Replacements in a Minibinder Against a Bacterial Cyclase/Dehydrase

The target is the cyclase/dehydrase from Rhodospirillum rubrum.

Target sequence: MSVHHAERFLPFSDLQMFTLVADVERYPQFVPWWIAARVIDSRPAPAGDGPDAKIYRTDQVIGMGPVRLRFTSRTLLVSPRRISVASQGGGPVRDLSLDWWFDAQPGGCLTRLDMTLDLGSRSLENLLAGMSSEAAVKLVDAFERRAHALYQGG

Starting binder sequence: SRSKDIIRLFATAFAANILYRKSGGAKAKKLEKKMKAVIKKLKKKYGIDVDFSGMSNKEVAEMKERVKSALAIEGDGDYLDYVLKKYQ

Structure prediction before any mutation:
Amino acid sequence: MSVHHAERFLPFSDLQMFTLVADVERYPQFVPWWIAARVIDSRPAPAGDGPDAKIYRTDQVIGMGPVRLRFTSRTLLVSPRRISVASQGGGPVRDLSLDWWFDAQPGGCLTRLDMTLDLGSRSLENLLAGMSSEAAVKLVDAFERRAHALYQGG
Amino acid sequence: SRSKDIIRLFATAFAANILYRKSGGAKAKKLEKKMKAVIKKLKKKYGIDVDFSGMSNKEVAEMKERVKSALAIEGDGDYLDYVLKKYQ
Repeated sequence: MSVHHAERFLPFSDLQMFTLVADVERYPQFVPWWIAARVIDSRPAPAGDGPDAKIYRTDQVIGMGPVRLRFTSRTLLVSPRRISVASQGGGPVRDLSLDWWFDAQPGGCLTRLDMTLDLGSRSLENLLAGMSSEAAVKLVDAFERRAHALYQGG
Repeated sequence: SRSKDIIRLFATAFAANILYRKSGGAKAKKLEKKMKAVIKKLKKKYGIDVDFSGMSNKEVAEMKERVKSALAIEGDGDYLDYVLKKYQ
């Protein structure tokens, strides 16, 4: 298991990037390997995470060629600076976590992602082919393209 | 092991698909039934959903190499050829 890191300065506000990443049901429109995503429930986070913190759970399908992997994740949203995603057990994805940071800076936002992916074996990672060290970079690339399409350089 | 079982099941379904694409009549129906049964088992046991129907010939060739490599990692390198021979 390893942590894959990506970061990108983008000419959009922290809230713009946060809002884009928070909208998981739209991922199939622009993330090539996201087949389906549906928010199962949504609620305020426990008081210890701040007054604006939210939790949702997502049922989703990601795909690589003929293989589709269904799993559930739990997402903690701390607007506008943090999104933390953790997969739930019991499926083919042994452990997936995504930790997003959106750091407002002059002229835009430094968007950062740490991604951990563990399929439980090197043979499964070999079979799926798309779970490379570049997965975090490819995901940030997809969000960058979407941000430009939605926000027009904002 | 869990990963070895997943790779073997996937290889079995994939082998059946390869031969199904080349066959007709009663043989094709038998291969399709076998393929679908194994795919159903992968979904039920491991949450892995498989659909080979949209694959190009290039994608099939690439997947064949990935399946062989994954089996080799599990110490099971001859398994795909064995299943292909068995289902002929």

Every structure and every outcome below is computed, not measured, and would need an experiment to confirm it.

Problem. The starting design is the current lead. Its Asp51 sits in a loop, where its backbone hydrogen-bonds with the backbone of the target's Pro66. The replacement is Asp51Phe. Tag this mutant's predicted binding: better, worse or tie.

Solution. Tie, by prediction; the starting design remains the lead. The backbone bond to Pro66 survives, and Phe51 also packs against the target's Arg68. The neighboring binder residue Phe52, however, loses its packing on Pro66. The new contact and the lost one may roughly offset each other.

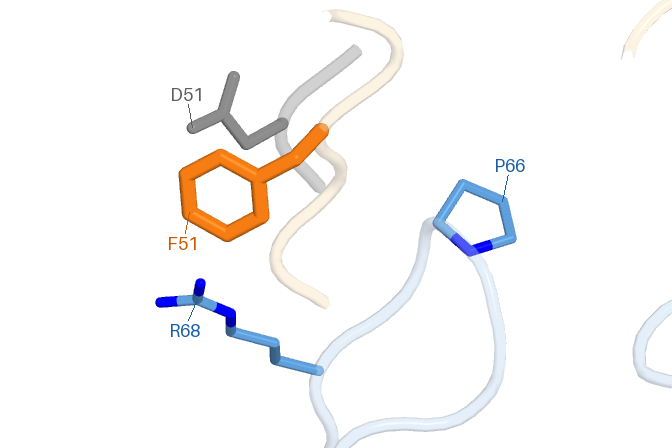
Asp51Phe, with the old side chain in gray, the new one in orange, and the target's Pro66 and Arg68 in blue. The close-ups each come from a single predicted structure, whose polar contacts are dashed; some don't hold up in repeat predictions, and the text doesn't count them.

Problem. Two replacements go into the current lead together: Tyr46His and Ile73Thr. Tyr46, near the end of helix 2, only grazes the target's Gly91 and Pro92. Ile73, on helix 3, packs on the target's Arg122, Ser123 and Asn126. Would you call this mutant a gain or a loss for binding?

Solution. Seemingly neither; the prediction is a wash, and the lead is unchanged. Thr73 still packs on Arg122 and Ser123 and now hydrogen-bonds to Asn126, while the binder's Ser69 gives up its own hydrogen bond to that same Asn126. One polar contact probably stands in for another. His46 stays marginal.

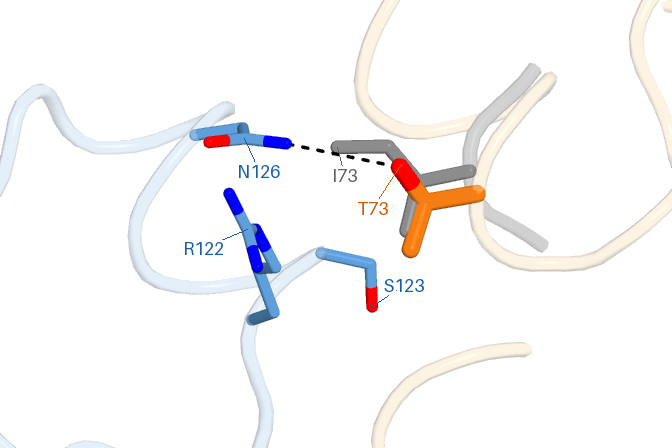
Ile73Thr, shown with the target's Arg122, Ser123 and Asn126.

Problem. Met55, in the loop before helix 3, rests on the target's Pro66. The replacement is Met55Phe. Does it impair binding to the target?

Solution. No; predicted binding is left intact, and the lead stays as it was. Phe55 packs on the same proline. Both side chains are large and nonpolar, which likely makes them interchangeable here.

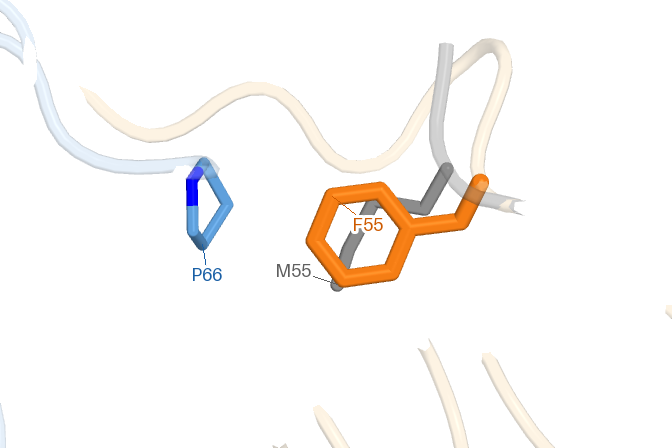
Met55Phe, shown with the target's Pro66.

Problem. The next mutant of the current lead combines Arg2Gln and Ile73Leu. The side chain of Arg2, at the start of helix 1, hydrogen-bonds to the backbone of the target's Gly91. Ile73 packs on the target's Arg122, Ser123 and Asn126. Better, worse or tie?

Solution. A predicted tie, so the lead holds. Gln2 makes no steady contact, yet Leu73 covers the same residues as Ile73 did. Ser69 also loses its hydrogen bond to Asn126, and Ala70 its packing on Ser123. Leucine and isoleucine are alike in size and greasiness, which fits the kept packing; the contacts do not show why the losses cost nothing.

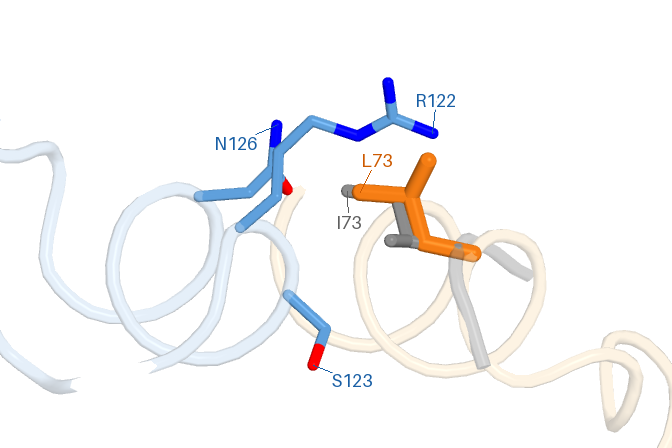
Ile73Leu, shown with the target's Arg122, Ser123 and Asn126.

Problem. Phe52, in the loop after the binder's strand, packs on the target's Pro66. The replacement is Phe52Ile. Is the mutant a gain or a loss for binding, in your view?

Solution. Seemingly neither, as modelled; the lead does not change. Ile52 only grazes Pro66, and Met55 lets go of it too, but the binder's Ile48 now packs on the target's Val67. That fresh nonpolar contact may make up for the thinner cover over the proline.

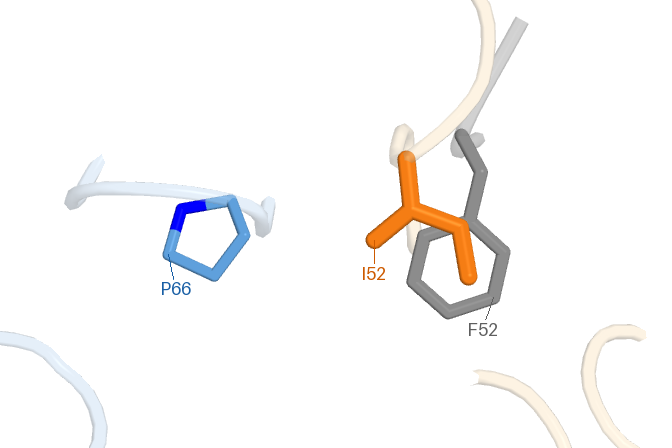
Phe52Ile, shown with the target's Pro66.

Problem. Val50Leu and Val67Ala enter the current lead together. The binder's Val50, on its strand, has slight contact with the target's Pro66. The binder's Val67, on helix 3, has slight contact with the target's Leu127. Does the pair impair binding?

Solution. No; computed binding is about the same, and the lead is kept. Leu50 now packs on the target's Val67, as its extra length may allow, while Ala67 still only brushes Leu127. Elsewhere Ser3 exchanges its packing on Leu124 for a hydrogen bond to Ser121, Met63 reaches Leu127, and the backbone of Ala70 hydrogen-bonds to Asn126. Since the edits came together, neither can be judged alone.

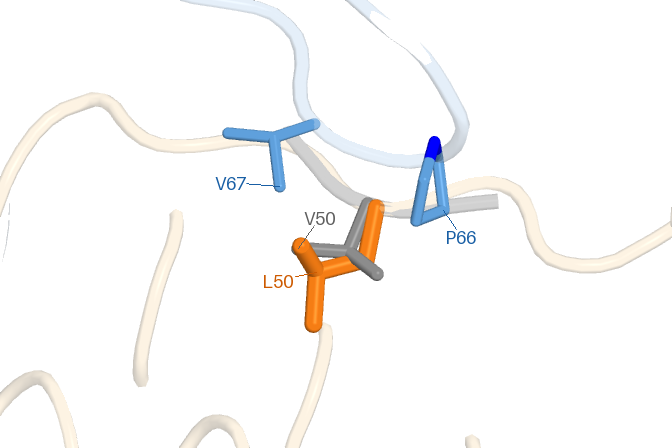
Val50Leu, shown with the target's Pro66 and Val67.

Problem. Ser3Ala and Phe52Leu are made together. Ser3, on helix 1, packs on the target's Leu124, and Phe52 packs on the target's Pro66. Tag the mutant: better, worse or tie.

Solution. Tie, according to the prediction, with the lead unchanged. Ala3 still packs on Leu124 and Leu52 on Pro66, though Met55 loses its hold on that proline. Small for small and nonpolar for nonpolar are mild exchanges, which probably explains the result.

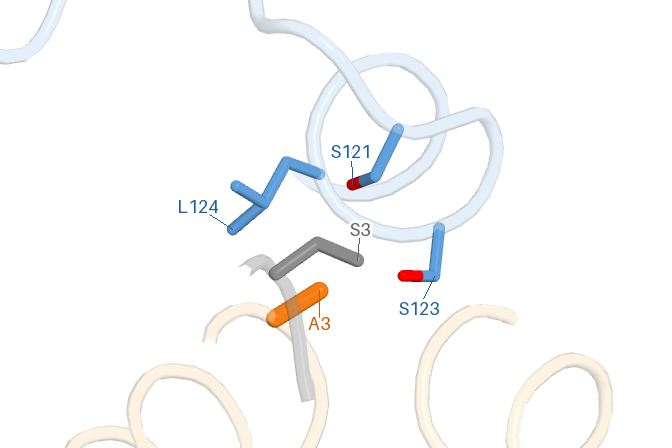
Ser3Ala, shown with the target's Ser121, Ser123 and Leu124.

Problem. Arg66, on helix 3, packs on the target's Leu127, and its side chain hydrogen-bonds to that residue's backbone. The replacement is Arg66Val. Would you expect a gain or a loss for binding?

Solution. Seemingly neither; the two are predicted to bind about equally, and the lead stands. Val66 keeps the packing on Leu127 but, being nonpolar, cannot keep the side-chain hydrogen bond. Meanwhile Met63 packs on Met131, Ser3 hydrogen-bonds to Ser121, and the backbone of Ala70 bonds to Asn126. These gains may cover the loss.

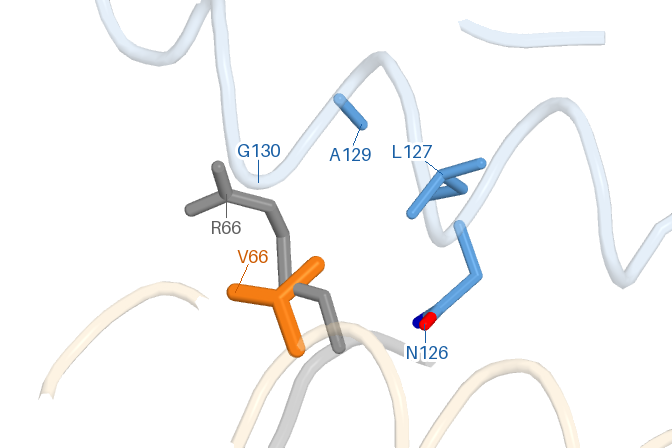
Arg66Val, shown with the target's Asn126, Leu127, Ala129 and Gly130.

Problem. Ile7Met and Ile18Val are combined in the current lead. Ile7, on helix 1, packs on the target's Ser123 and Leu124. Ile18, further along that helix, has no steady contact with the target. Is binding impaired?

Solution. No; it is predicted to be left intact, and the lead is retained. Met7 packs on Ser123 and Leu127 rather than Leu124. Ser3 and Ile6 also come off Leu124, with Ser3 hydrogen-bonding to Ser121 instead. Methionine is still nonpolar, so it probably just finds another greasy neighbor. Val18 remains out of contact.

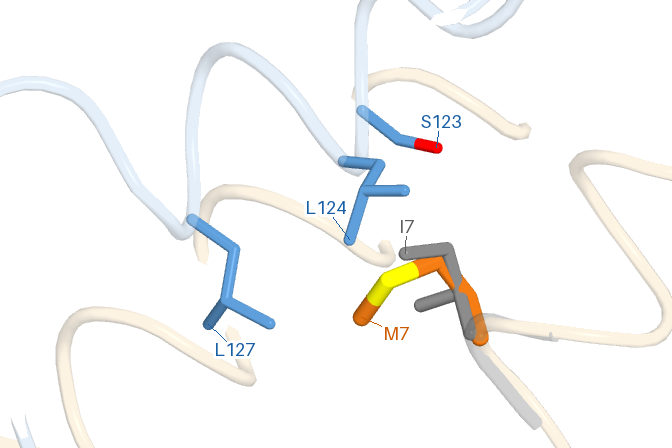
Ile7Met, shown with the target's Ser123, Leu124 and Leu127.

Problem. Arg66 comes up again, with its packing on the target's Leu127 and its side-chain hydrogen bond to the backbone there. This time the replacement is Arg66Lys. Better, worse or tie?

Solution. Tie, in the model's estimate; the lead is the same as before. Lys66 keeps the positive charge but makes only faint contact with Asn126, Leu127 and Ala129. As valine is also tolerated here, neither the charge nor the hydrogen bond seems essential.

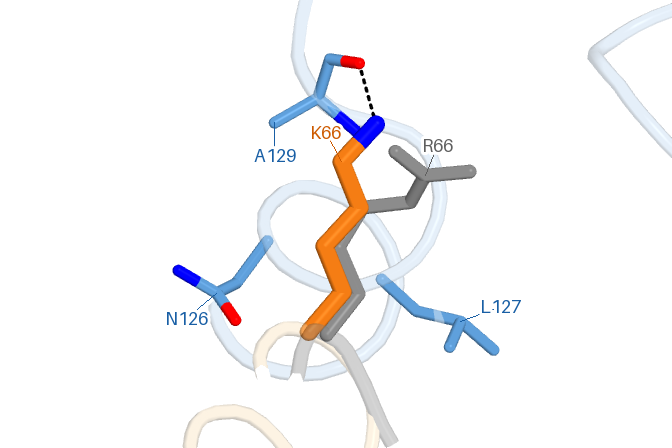
Arg66Lys, shown with the target's Asn126, Leu127 and Ala129.

Problem. Arg2 returns as well, its side chain hydrogen-bonded to the backbone of the target's Gly91. The replacement is Arg2Tyr, made alone. A gain or a loss for binding?

Solution. Seemingly neither; the prediction is level, and the lead remains. Tyr2 has no steady contact with the target. The hydrogen bond of Arg2 is evidently expendable in the model, perhaps because it sits at the very end of the chain.

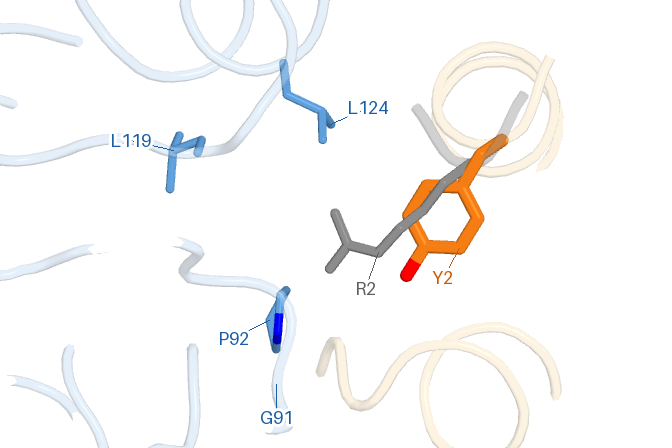
Arg2Tyr, shown with the target's Gly91, Pro92, Leu119 and Leu124.

Problem. Asp49Gln and Glu74Tyr are made together. Asp49, on the binder's strand, pairs backbone to backbone with the target's Arg68 and packs on it. Glu74, on helix 3, hydrogen-bonds to the target's Ser123 and packs on it. Does this mutant bind less well?

Solution. No; predicted binding holds steady, and so does the lead. Gln49 keeps both contacts with Arg68, and Tyr74 keeps the packing on Ser123 without the hydrogen bond. Near the start of helix 1, Arg2 and Ser3 form new hydrogen bonds to Gly120, Arg122 and Ser123, while Ser3 and Ile7 leave Leu124 and Ile48 leaves Pro92. Polar gains may balance nonpolar losses.

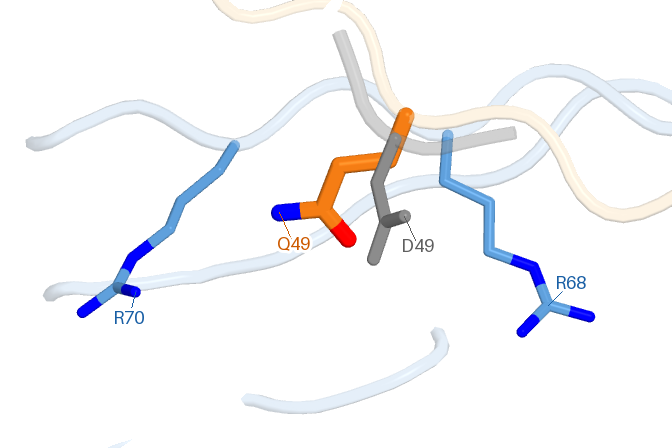
Asp49Gln, shown with the target's Arg68 and Arg70.

Problem. Ile48Val and Asp49Trp go into the current lead together. Ile48 packs on the target's Leu69 and Pro92. Asp49 packs on Arg68 and pairs with its backbone. Tag the mutant: better, worse or tie.

Solution. Better, by prediction, and this mutant becomes the current lead. Val48 keeps the contacts of Ile48. Trp49 keeps the backbone pairing and packs on Val61, Arg68 and Arg70. Gly47 now pairs with the backbone of Arg70, and Val50 packs on Pro66, though Phe52 no longer does. A broad aromatic side chain plausibly covers more of this strand than a short acid, but the two edits were not separated.

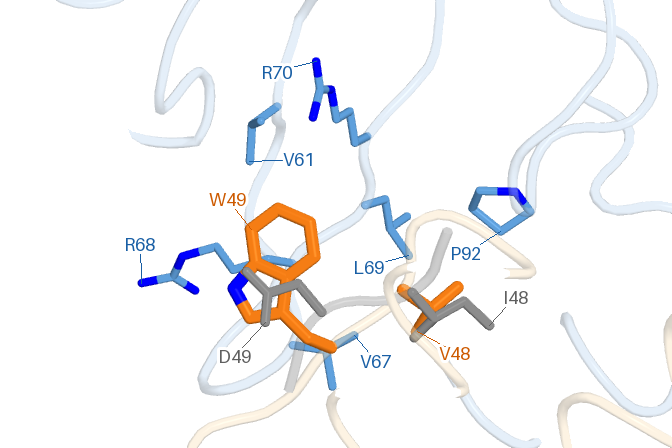
Asp49Trp and Ile48Val, shown with the target's Val61, Val67, Arg68, Leu69, Arg70 and Pro92.

Problem. The new lead, carrying Val48 and Trp49, still has the binder's Val67 on helix 3, just grazing the target's Leu127. The replacement is Val67Phe. Gain or loss for binding?

Solution. Seemingly a gain; the mutant is predicted to bind better and takes over as the current lead. Phe67 packs properly on Leu127, probably because it is larger and still nonpolar. Asp51 also gains packing and a salt bridge with Arg68, and Ser3 a hydrogen bond to Ser121. Ser3 leaves Leu124 and Val50 leaves Pro66.

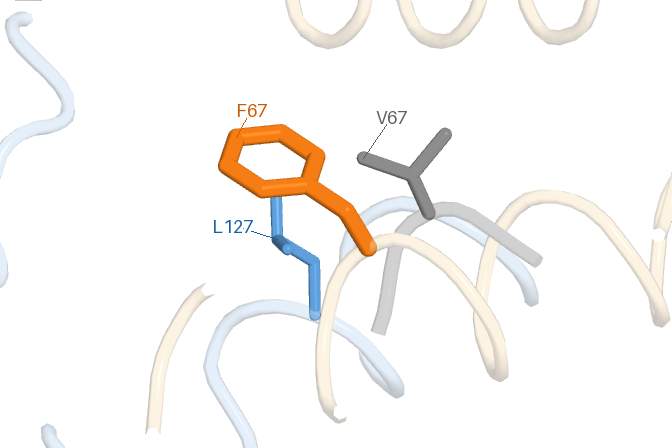
Val67Phe, shown with the target's Leu127.

Problem. Val48Ile and Trp49Glu are made together in this lead. Val48 packs on the target's Leu69 and Pro92. Trp49 packs on Val61, Arg68 and Arg70 and pairs with the backbone of Arg68. Does this mutant impair binding?

Solution. Yes; binding is predicted to be far worse, and the lead with Val48, Trp49 and Phe67 is kept. Glu49 keeps the backbone pairing and forms a salt bridge with Arg70, but Val61 is abandoned. Ile48 only grazes its neighbors, Gly47 loses its pairing with Arg70, and Asp51 its packing on Arg68. One salt bridge probably cannot repay the lost packing, though the contacts do not fully explain so large a drop, nor can it be assigned to one edit.

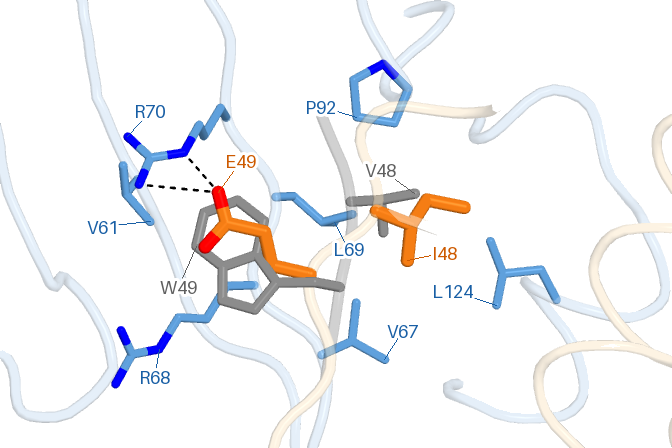
Trp49Glu and Val48Ile, shown with the target's Val61, Val67, Arg68, Leu69, Arg70 and Pro92.

The best design overall is therefore the starting binder with Ile48Val, Asp49Trp and Val67Phe, predicted to bind far better than the start.

Best binder sequence: SRSKDIIRLFATAFAANILYRKSGGAKAKKLEKKMKAVIKKLKKKYGVWVDFSGMSNKEVAEMKERFKSALAIEGDGDYLDYVLKKYQ

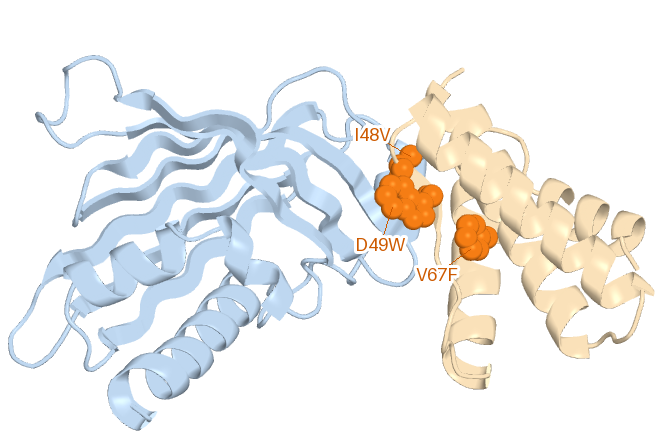
The whole final complex, with the target in pale blue, the binder in pale orange, and the side chains that differ from the start as orange spheres.

What does this target want from a binder? The predictions favor a strand, residues 47 to 51, that pairs with the target's strand around Arg68 and Arg70. At position 49 they favor a broad aromatic such as tryptophan, seen only alongside Val48. Glutamate there, tested with Ile48, is the replacement to avoid, even though the target offers arginines. On helix 3, position 67 favors a large nonpolar side chain against the target's Leu127; phenylalanine earns this on its own. Positions 7 and 73 keep useful packing with nonpolar side chains, though threonine at 73 also passes in a paired test. Around the target's Pro66, positions 52 and 55 accept various nonpolar side chains. Positions 2 and 66 tolerate very different ones, so their hydrogen bonds look like poor places to seek gains. These tolerances were all seen before Trp49 and Phe67 arrived, and may not carry over unchanged.